# Side-chain changes in an antibody Fv against an archaeal MazG domain protein

The surface covered by this antibody Fv is almost entirely helical. It comprises a broad cluster of glutamates and aspartates, a hydrophobic patch rich in phenylalanine, and a rim of mixed charge. The target is a MazG nucleotide pyrophosphohydrolase domain protein from Archaea.

Target sequence: MELERFQQEMAKRFAEFDRESGPFFLMTVLTAELGELAEAVKNDDPTGVSEELADLIFTAVSIANIYGINLSKALSEKYLDRNIKEISNEWKEPYLGKRAERL

Starting Fv: VH: EVQLVESGGGLVQPGGSLRLSCAASGYRFRKRTMNWVRQAPGKGLEWVGWINSKTGATTYAADFKRRFTFSLDTSKSTAYLQMNSLRAEDTAVYYCAKNLGPANYPFNVFDVWGQGTLVTVSS VL: DIQMTQSPSSLSASVGDRVTITCSASQDIYYALNWYQQKPGKAPKVLIYFADLLESGVPSRFSGSGSGTDFTLTISSLQPEDFATYYCQQSKSRLATFGQGTKVEIK

The two are predicted to dock like this:
Amino acid sequence: MELERFQQEMAKRFAEFDRESGPFFLMTVLTAELGELAEAVKNDDPTGVSEELADLIFTAVSIANIYGINLSKALSEKYLDRNIKEISNEWKEPYLGKRAERL
Amino acid sequence: EVQLVESGGGLVQPGGSLRLSCAASGYRFRKRTMNWVRQAPGKGLEWVGWINSKTGATTYAADFKRRFTFSLDTSKSTAYLQMNSLRAEDTAVYYCAKNLGPANYPFNVFDVWGQGTLVTVSS
Amino acid sequence: DIQMTQSPSSLSASVGDRVTITCSASQDIYYALNWYQQKPGKAPKVLIYFADLLESGVPSRFSGSGSGTDFTLTISSLQPEDFATYYCQQSKSRLATFGQGTKVEIK
């Protein structure tokens, strides 16, 4: 499953709940999942590492959706320098741009 | 395979106490909340509450908050429901159910249930 | 608390019938509605998550729809193993609540 598609599916199901909970709640969740990951790494638990990485990324995606951030574009622009800028520039407008202006 | 097994049900007199157990296996016990749901004979499902298997934090439905207490033994992957001051209307099958949502971001979807344990409160 | 009301309370149907069960929430729960099946003497079993997501292994004749306050469970062609009681349950609140149930009986 591609990151952009995953992010869109999460927005469909969780965006309203996440907006009601707010970014500070999501930060407490993210911090807690980071602690779980640290414990799994300390214990050399590959199954636990896999699970905690998934929970961490799930929470990061929830935060990105609240702020209208396209993660695929952000990662590519920062680290990969591909032609993603041309493809992804429209994502902010059709995905969350008009809605964010009303908030 | 995820499995939940309740035990500890039985016959008890009004005003009595009973402790139910829910033994969990097949998943990381501390990563999910554990829920208790009951069903009186011929009636629908009633959520009793939940316990966060990692932190021990609890939430109870309003009717149970004074008389019911959740607890854990994480070394045995087991959740407990302590019921006090039992009444006839507490007669029900008691289920434990695993929450699909992670313990740190719980949302109430009960994806695995035990088979239940019957509690009968009668003189 | 968010109250969940199911309709009908019971229905009789024949194998092959299309069955529709509705669930109404007392306030907006967006997509946070789950459906469970319970056969006599058995524990409930989740069928559908978040209004329209089918649990793995559940037959495709089951489907869910709706958002906001009004939700529907549909069985497109009823099978003998589908005679059971069905419950909706909301996940919007940390205080879960169930509908009263809909019993589907053989005609």

All structures and effects on binding described here come from computational prediction, with none measured. Numbering runs sequentially along each chain and follows no antibody scheme. Binder residues are labelled VH or VL, and unlabelled residues belong to the target.

In the starting model, basic side chains of CDR-H1 and CDR-H2 face the acidic cluster, CDR-H3 lies on the hydrophobic patch, and VL covers the rim from K12 to E20.

## The VL rim and the hydrophobic patch

The first change, VL K92R, replaces a lysine that forms a salt bridge with E20. Introduced into the starting Fv, it produces no net change in predicted binding and is not kept. Arginine makes the same bridge, suggesting that either cation serves, while VH Y105 loses contact with F25.

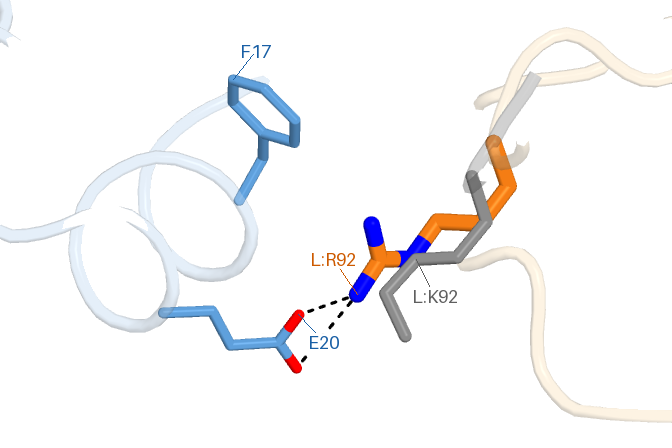
VL K92R beside F17 and E20, with the old side chain gray, the new one orange and target residues blue. Here and below, any dashes link polar atoms that lie close in one sampled model; only those that persist from model to model count as bonds in the text.

VH Y105I + VH F107M + VL Y31F alters a set of aromatics. VH Y105 rests against F17, F25, V29 and F58 and hydrogen-bonds to D18, VH F107 meets F14, and VL Y31 grazes K12. This form is predicted to perform worse than the starting Fv. Its placement on the target is uncertain, so the loss of aromatic packing is only a possible cause.

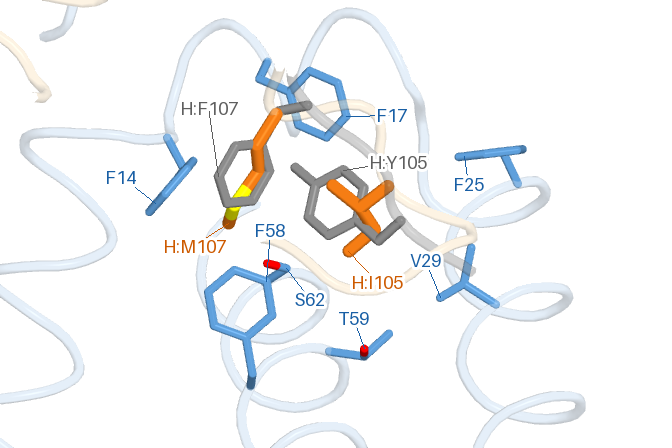
VH Y105I + VH F107M with F14, F17, F25, V29 and F58.

In VH R28S + VH F107W + VL Y30R, the outgoing arginine lies against G48 and pairs with E51 and E52, while the outgoing rings touch F14 and E16, respectively. With these swapped in, the Fv is expected to be a far weaker binder. No reliable complex emerges, although removing a cation from the acidic cluster plausibly contributes.

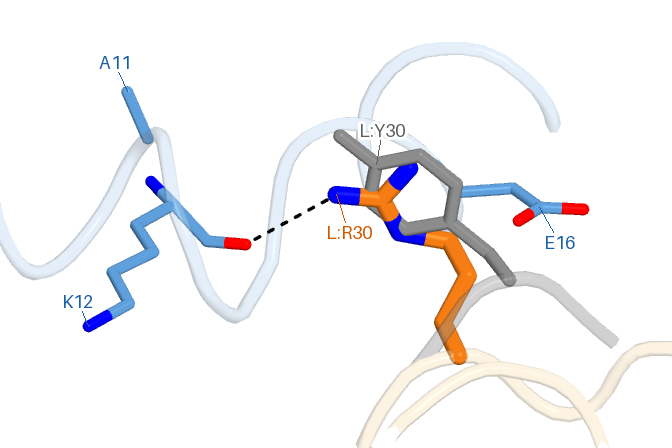
VL Y30R with A11, K12 and E16.

VH P102F + VL A32S + VL K92R replaces a proline that only brushes E33 and D55, an alanine with no stable contact, and the lysine paired with E20. The combination produces a gain in predicted binding and becomes the best design so far. VH F102 packs against V29, E33, D55 and F58, and VL R92 keeps the E20 bridge, although VH K31 loses its packing against E52. The phenyl ring probably fills space that proline leaves open. It is the likeliest contributor, but its effect is not separated from that of the other changes.

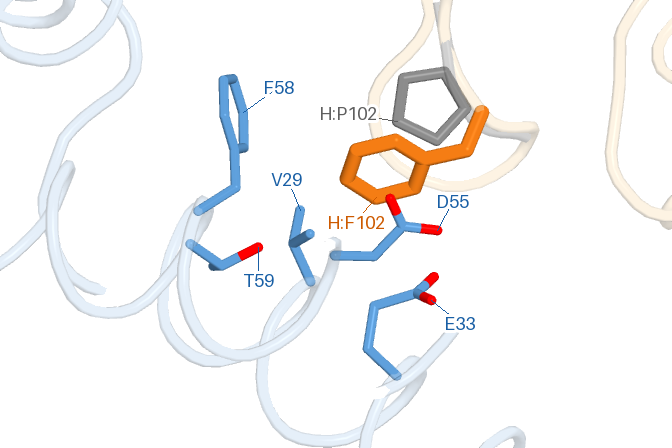
VH P102F among V29, E33, D55, F58 and T59.

On this new background, VH Y105M + VL Y30G + VL Y31K removes the tyrosine spanning the hydrophobic patch and D18, along with those lying on E16 and K12. The modelled form performs far worse than the best design so far. It cannot be placed with confidence, and the simultaneous loss of so much aromatic surface is a tentative explanation.

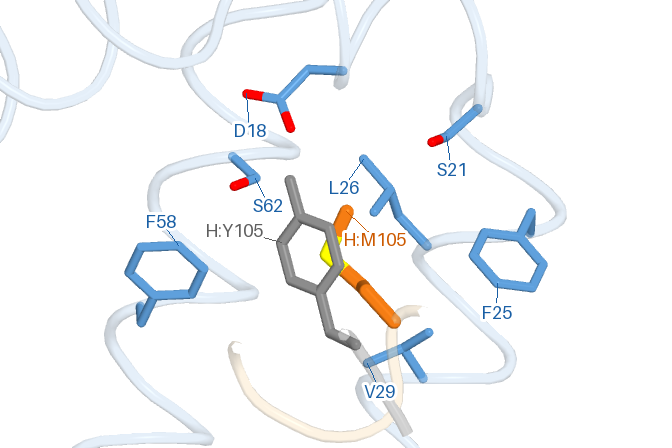
VH Y105M with D18, F25, L26, V29 and F58.

## The acidic cluster and its neighbours

VH R30K + VH N104M + VH Y105I changes the same central tyrosine, an arginine paired with E36, and an asparagine that touches A32 and hydrogen-bonds to E33. With these substitutions, the Fv is predicted to bind much like the best design so far, which stays in place. VH K30 has no stable partner, VH M104 lies on V29 and A32, and VH I105 retains only F17 and V29. VH F107 gains F58 and VL Y31 gains R13. New packing may offset the lost interactions, so the tyrosine appears replaceable in this setting.

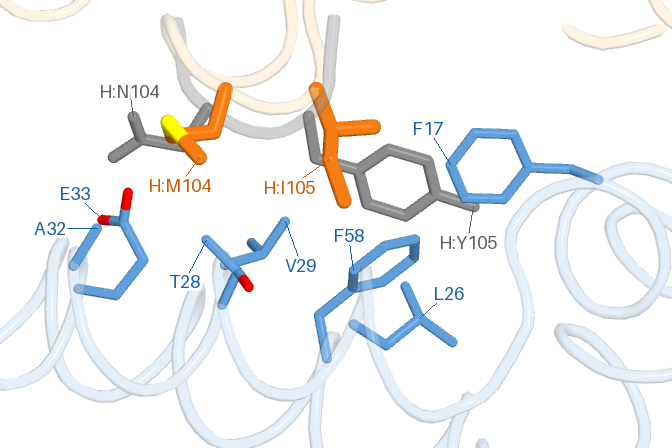
VH N104M + VH Y105I with F17, V29, A32, E33 and F58.

VH R30N + VL Y30R + VL L53M affects the salt bridge to E36 and the packing on E16 and R13, respectively. Introduced into the best design so far, it produces a loss in computed binding. VL R30 packs and pairs with E16, and VL M53 still meets R13, but VH N30 makes no lasting contact. A new ion pair at the rim apparently does not make up for what is removed.

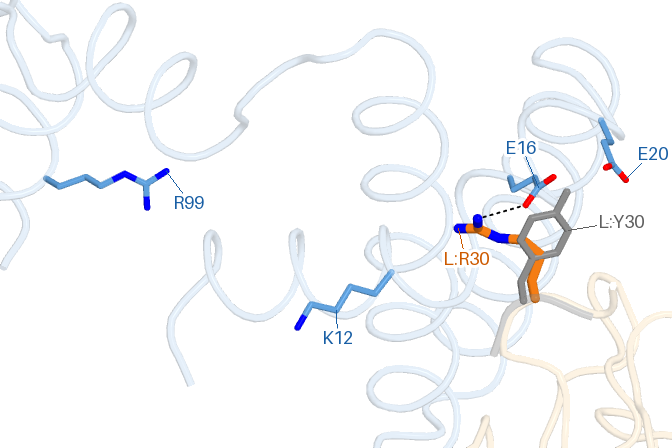
VL Y30R with K12, E16, E20 and R99.

VH R28I + VH N104K + VL Y30F replaces an arginine now paired with E36, E51 and E52, the asparagine on A32 and E33, and the tyrosine on E16. Against the target, this form is predicted to perform worse. VH I28 scarcely reaches E51, while VL F30 keeps E16. VH K104 bridges to D18, hydrogen-bonds to S62 and packs against V29 and F58. Nearby CDR-H3 residues gain contacts, but VH F102 leaves V29 and E33, and VH R32 loses E51. The rearrangement seems to come at the expense of the acidic cluster.

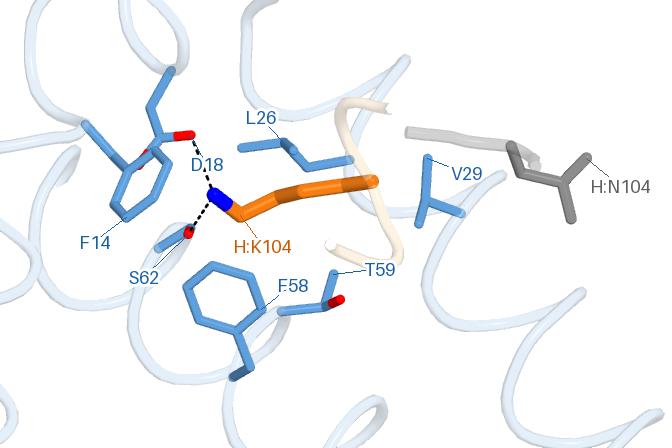
VH N104K with D18, V29, F58 and S62, the earlier binder superposed on the new pose.

In VH R32K + VH K54F + VH F102Y, the basic residues being replaced pair with E51 and E36, and the phenylalanine sits on V29, E33, D55 and F58. The Fv ends up a far weaker binder in the prediction. Both salt bridges disappear, VH Y102 lacks the V29 contact, and VH N104 loses its hydrogen bond to E33. Poorer charge complementarity and an awkwardly placed hydroxyl could each contribute.

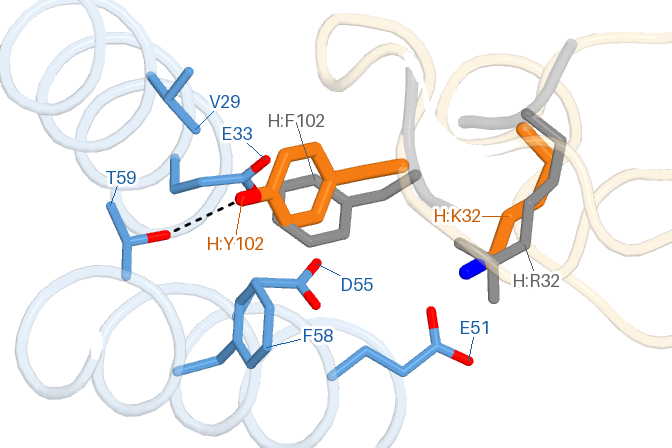
VH R32K + VH F102Y with V29, E33, E51, D55 and F58.

## Charged contacts of VL and VH

VL Y30V + VL L53I + VL R92L exchanges the residues contacting E16, R13 and E20, respectively. Together these changes produce a loss in predicted binding. VL I53 stays on R13, but VL V30 only skims K12 and VL L92 has no persistent contact. The likely cost lies in giving up both the ring over E16 and the charge opposite E20.

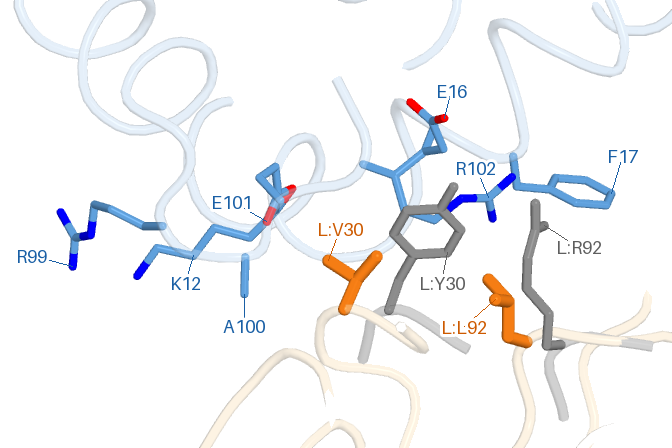
VL Y30V + VL R92L with K12, E16, F17 and the target segment R99 to R102.

VL Y30L + VL Y31P + VL R92K replaces the tyrosines on E16 and K12 and restores lysine opposite E20. In the model, this form performs far worse than the best design so far. VL K92 holds its bridge and VL P31 meets E16, but VL L30 disengages. VL D52 loses its bridges to K12 and R13, and VH R32 loses E51, despite added packing by VH K31 and VH K54. Proline may distort CDR-L1 and shift how the Fv sits.

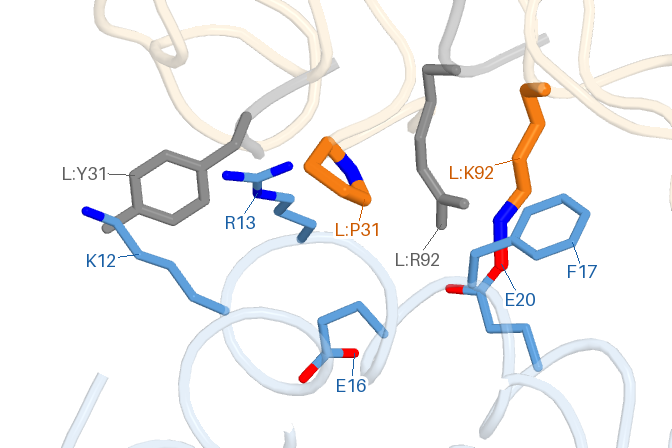
VL Y31P + VL R92K with K12, R13, E16, F17 and E20.

VH K31N + VH K54N + VL Y31L removes a lysine bridging E33, E52 and D55, another bridging E36, and the tyrosine on K12. With these swapped in, the Fv is expected to bind far more weakly. The model settles on no trustworthy arrangement. Neutral amides cannot replace ion pairs, making the lost positive charge a reasonable suspect.

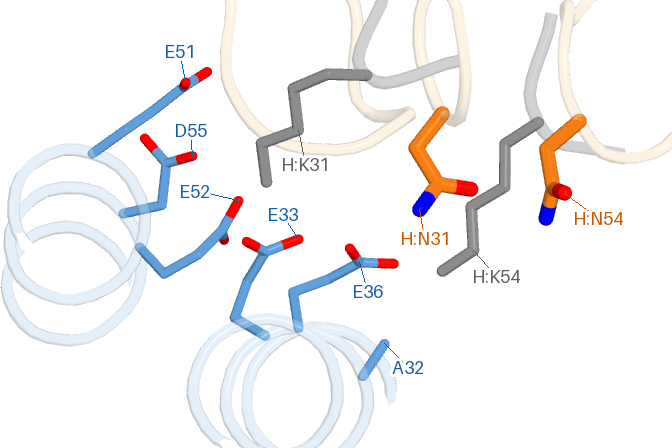
VH K31N + VH K54N superposed on the earlier design's pose, with E33, E36, E52 and D55.

## Aromatic positions in CDR-H3 and VL

VH F102W enlarges the ring that lies against V29, E33, D55 and F58. On its own, this change produces a loss in computed binding. Tryptophan retains only F58, suggesting that the bulkier indole fits this site less well than a phenyl ring.

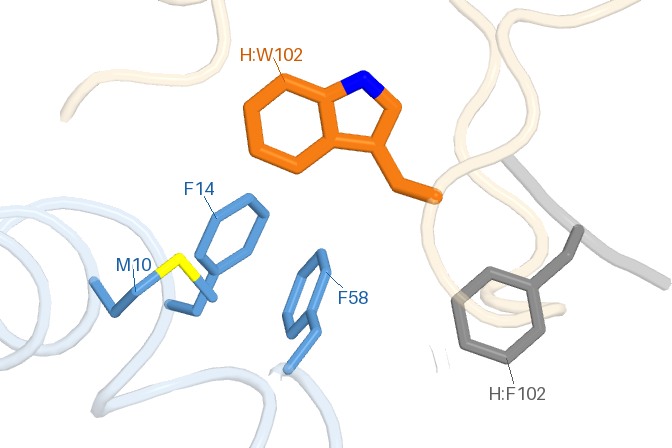
VH F102W with M10, F14 and F58, the earlier binder superposed on the new pose.

VL Y31M replaces the tyrosine resting on K12. This form is predicted to perform on a par with the best design so far and is not carried forward. Methionine also lies against K12, so the contact seems to need neither a ring nor a hydroxyl.

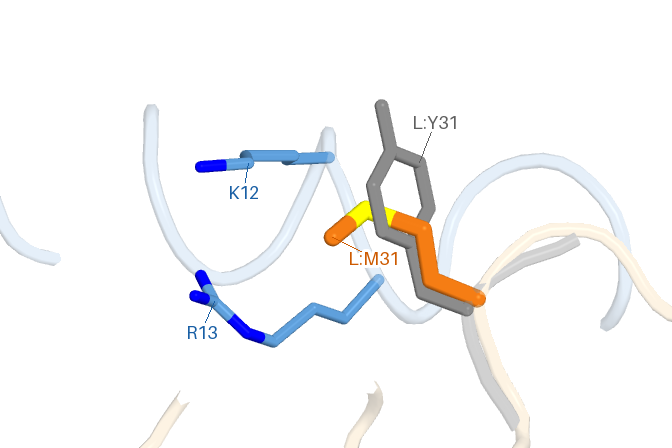
VL Y31M beside K12 and R13.

VH R28Q + VH F102Y + VL F50V changes the arginine paired with E36, E51 and E52, the ring on V29, E33, D55 and F58, and the ring on R13 and F14. The result is a far weaker predicted binder. VH Q28 trades the salt bridges for a hydrogen bond to D45, VH Y102 keeps only V29 and E33, and VL V50 preserves its partners. VH N104 loses its bond to E33 and VH Y105 loses F25. New contacts elsewhere with S62, F17 and R13 apparently cannot offset the lost charge and packing.

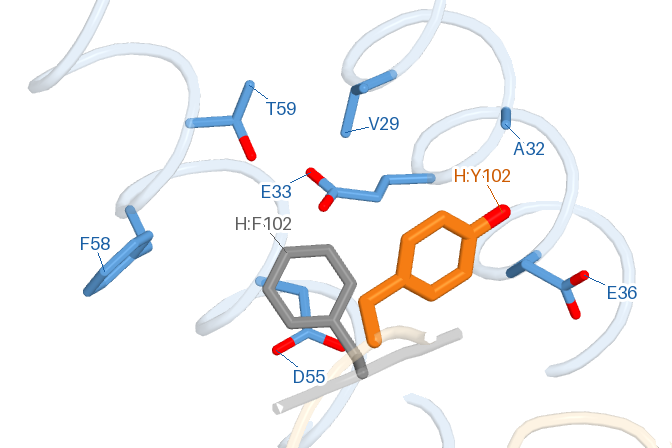
VH F102Y with V29, E33, D55 and F58.

## CDR-H3 and its surroundings

VH K54L + VH F102W + VH N104Q replaces the lysine paired with E36, the same CDR-H3 phenylalanine, and the asparagine on A32 and E33. Introduced into the best design so far, it produces a loss in modelled binding. Here VH W102 reaches D55 and F58 and hydrogen-bonds to E33, but it again misses V29. VH L54 and VH Q104 make only glancing contacts, VH R28 loses E51, and VH Y105 loses F25. The lost salt bridges probably add to an imperfect ring fit.

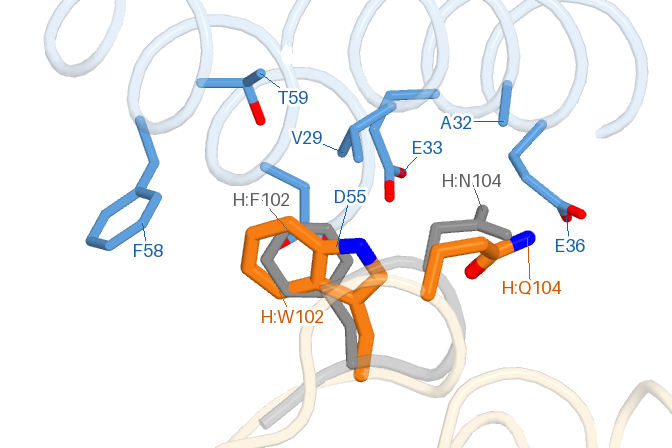
VH F102W + VH N104Q with V29, A32, E33, E36, D55 and F58.

VH N108G removes a CDR-H3 side chain that has no stable contact with the target. This form is predicted to perform better and becomes the best design so far. Glycine makes no steady contact either, but the adjacent VH F107 now reaches F58. Extra room or backbone freedom may let that ring settle onto the hydrophobic patch.

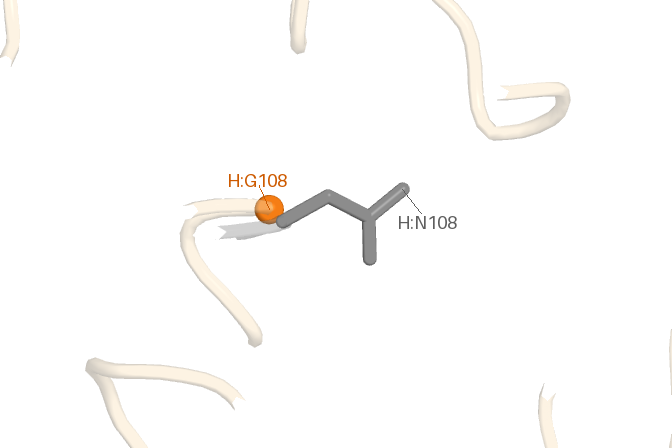
VH N108G, with no target residue near enough to be drawn.

VH T33V + VH N99D + VL L95R changes positions in CDR-H1, CDR-H3 and CDR-L3, none of which steadily touches the target. With these swapped in, the Fv ends up a stronger predicted binder, and the changes are kept. The new side chains also lack stable contacts, while VH R28 gains packing against G48 and VH Y105 against V29. An indirect effect on loop shape is possible, but the contacts do not reveal which change matters or why.

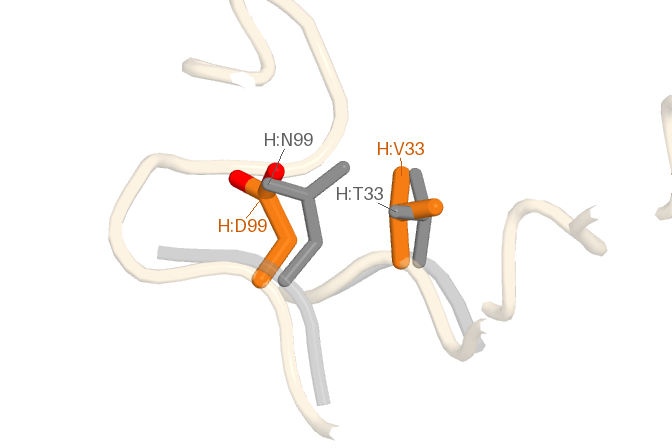
VH T33V + VH N99D, with no target residue near enough to be drawn.

## The interface as a whole

The best design overall carries VH T33V + VH N99D + VH P102F + VH N108G + VL A32S + VL K92R + VL L95R. It is predicted to bind far better than the starting Fv, and its interface is modelled with confidence.

Final Fv: VH: EVQLVESGGGLVQPGGSLRLSCAASGYRFRKRVMNWVRQAPGKGLEWVGWINSKTGATTYAADFKRRFTFSLDTSKSTAYLQMNSLRAEDTAVYYCAKDLGFANYPFGVFDVWGQGTLVTVSS VL: DIQMTQSPSSLSASVGDRVTITCSASQDIYYSLNWYQQKPGKAPKVLIYFADLLESGVPSRFSGSGSGTDFTLTISSLQPEDFATYYCQQSRSRRATFGQGTKVEIK

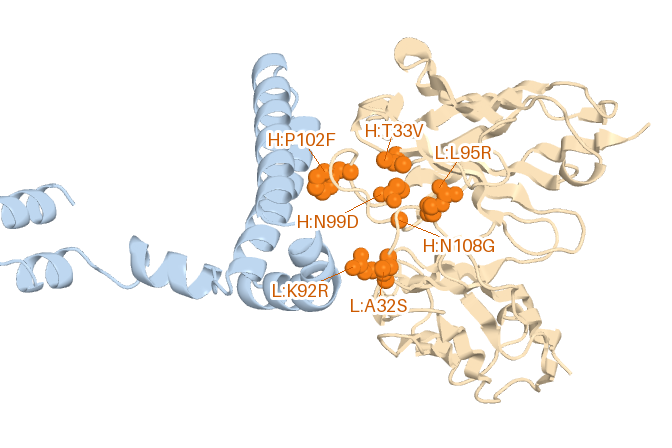
The final complex, with the target pale blue, the binder pale orange and side chains that differ from the start as orange spheres.

Opposite the acidic cluster of E33, E36, E39, E51 and E52, the predictions favor long, positively charged side chains: VH R28, VH R30, VH K31 and VH K54. Every design that neutralizes one of them fares worse, although always alongside other changes.

On the hydrophobic patch, they favor CDR-H3 aromatics. Phenylalanine suits VH 102, where it spans V29, E33, D55 and F58. Tryptophan is worse there, and tyrosine appears only in much poorer combinations. VH F107 covers F14 and F58, and VH Y105 combines broad packing with a bond to D18, though isoleucine is tolerated in one combination.

At the rim, the favored arrangement has lysine or arginine at VL 92 for E20, VL D52 opposite K12 and R13, and VL Y30 over E16. VL F50 and VL L53 supply nonpolar packing against R13, and VL 31 accepts tyrosine or methionine.

Residues outside the contact surface also matter, as glycine at VH 108 shows. The predictions argue against stripping positive charge from the VH contacts, enlarging the ring at VH 102, or replacing both CDR-L1 tyrosines at once with non-aromatic residues.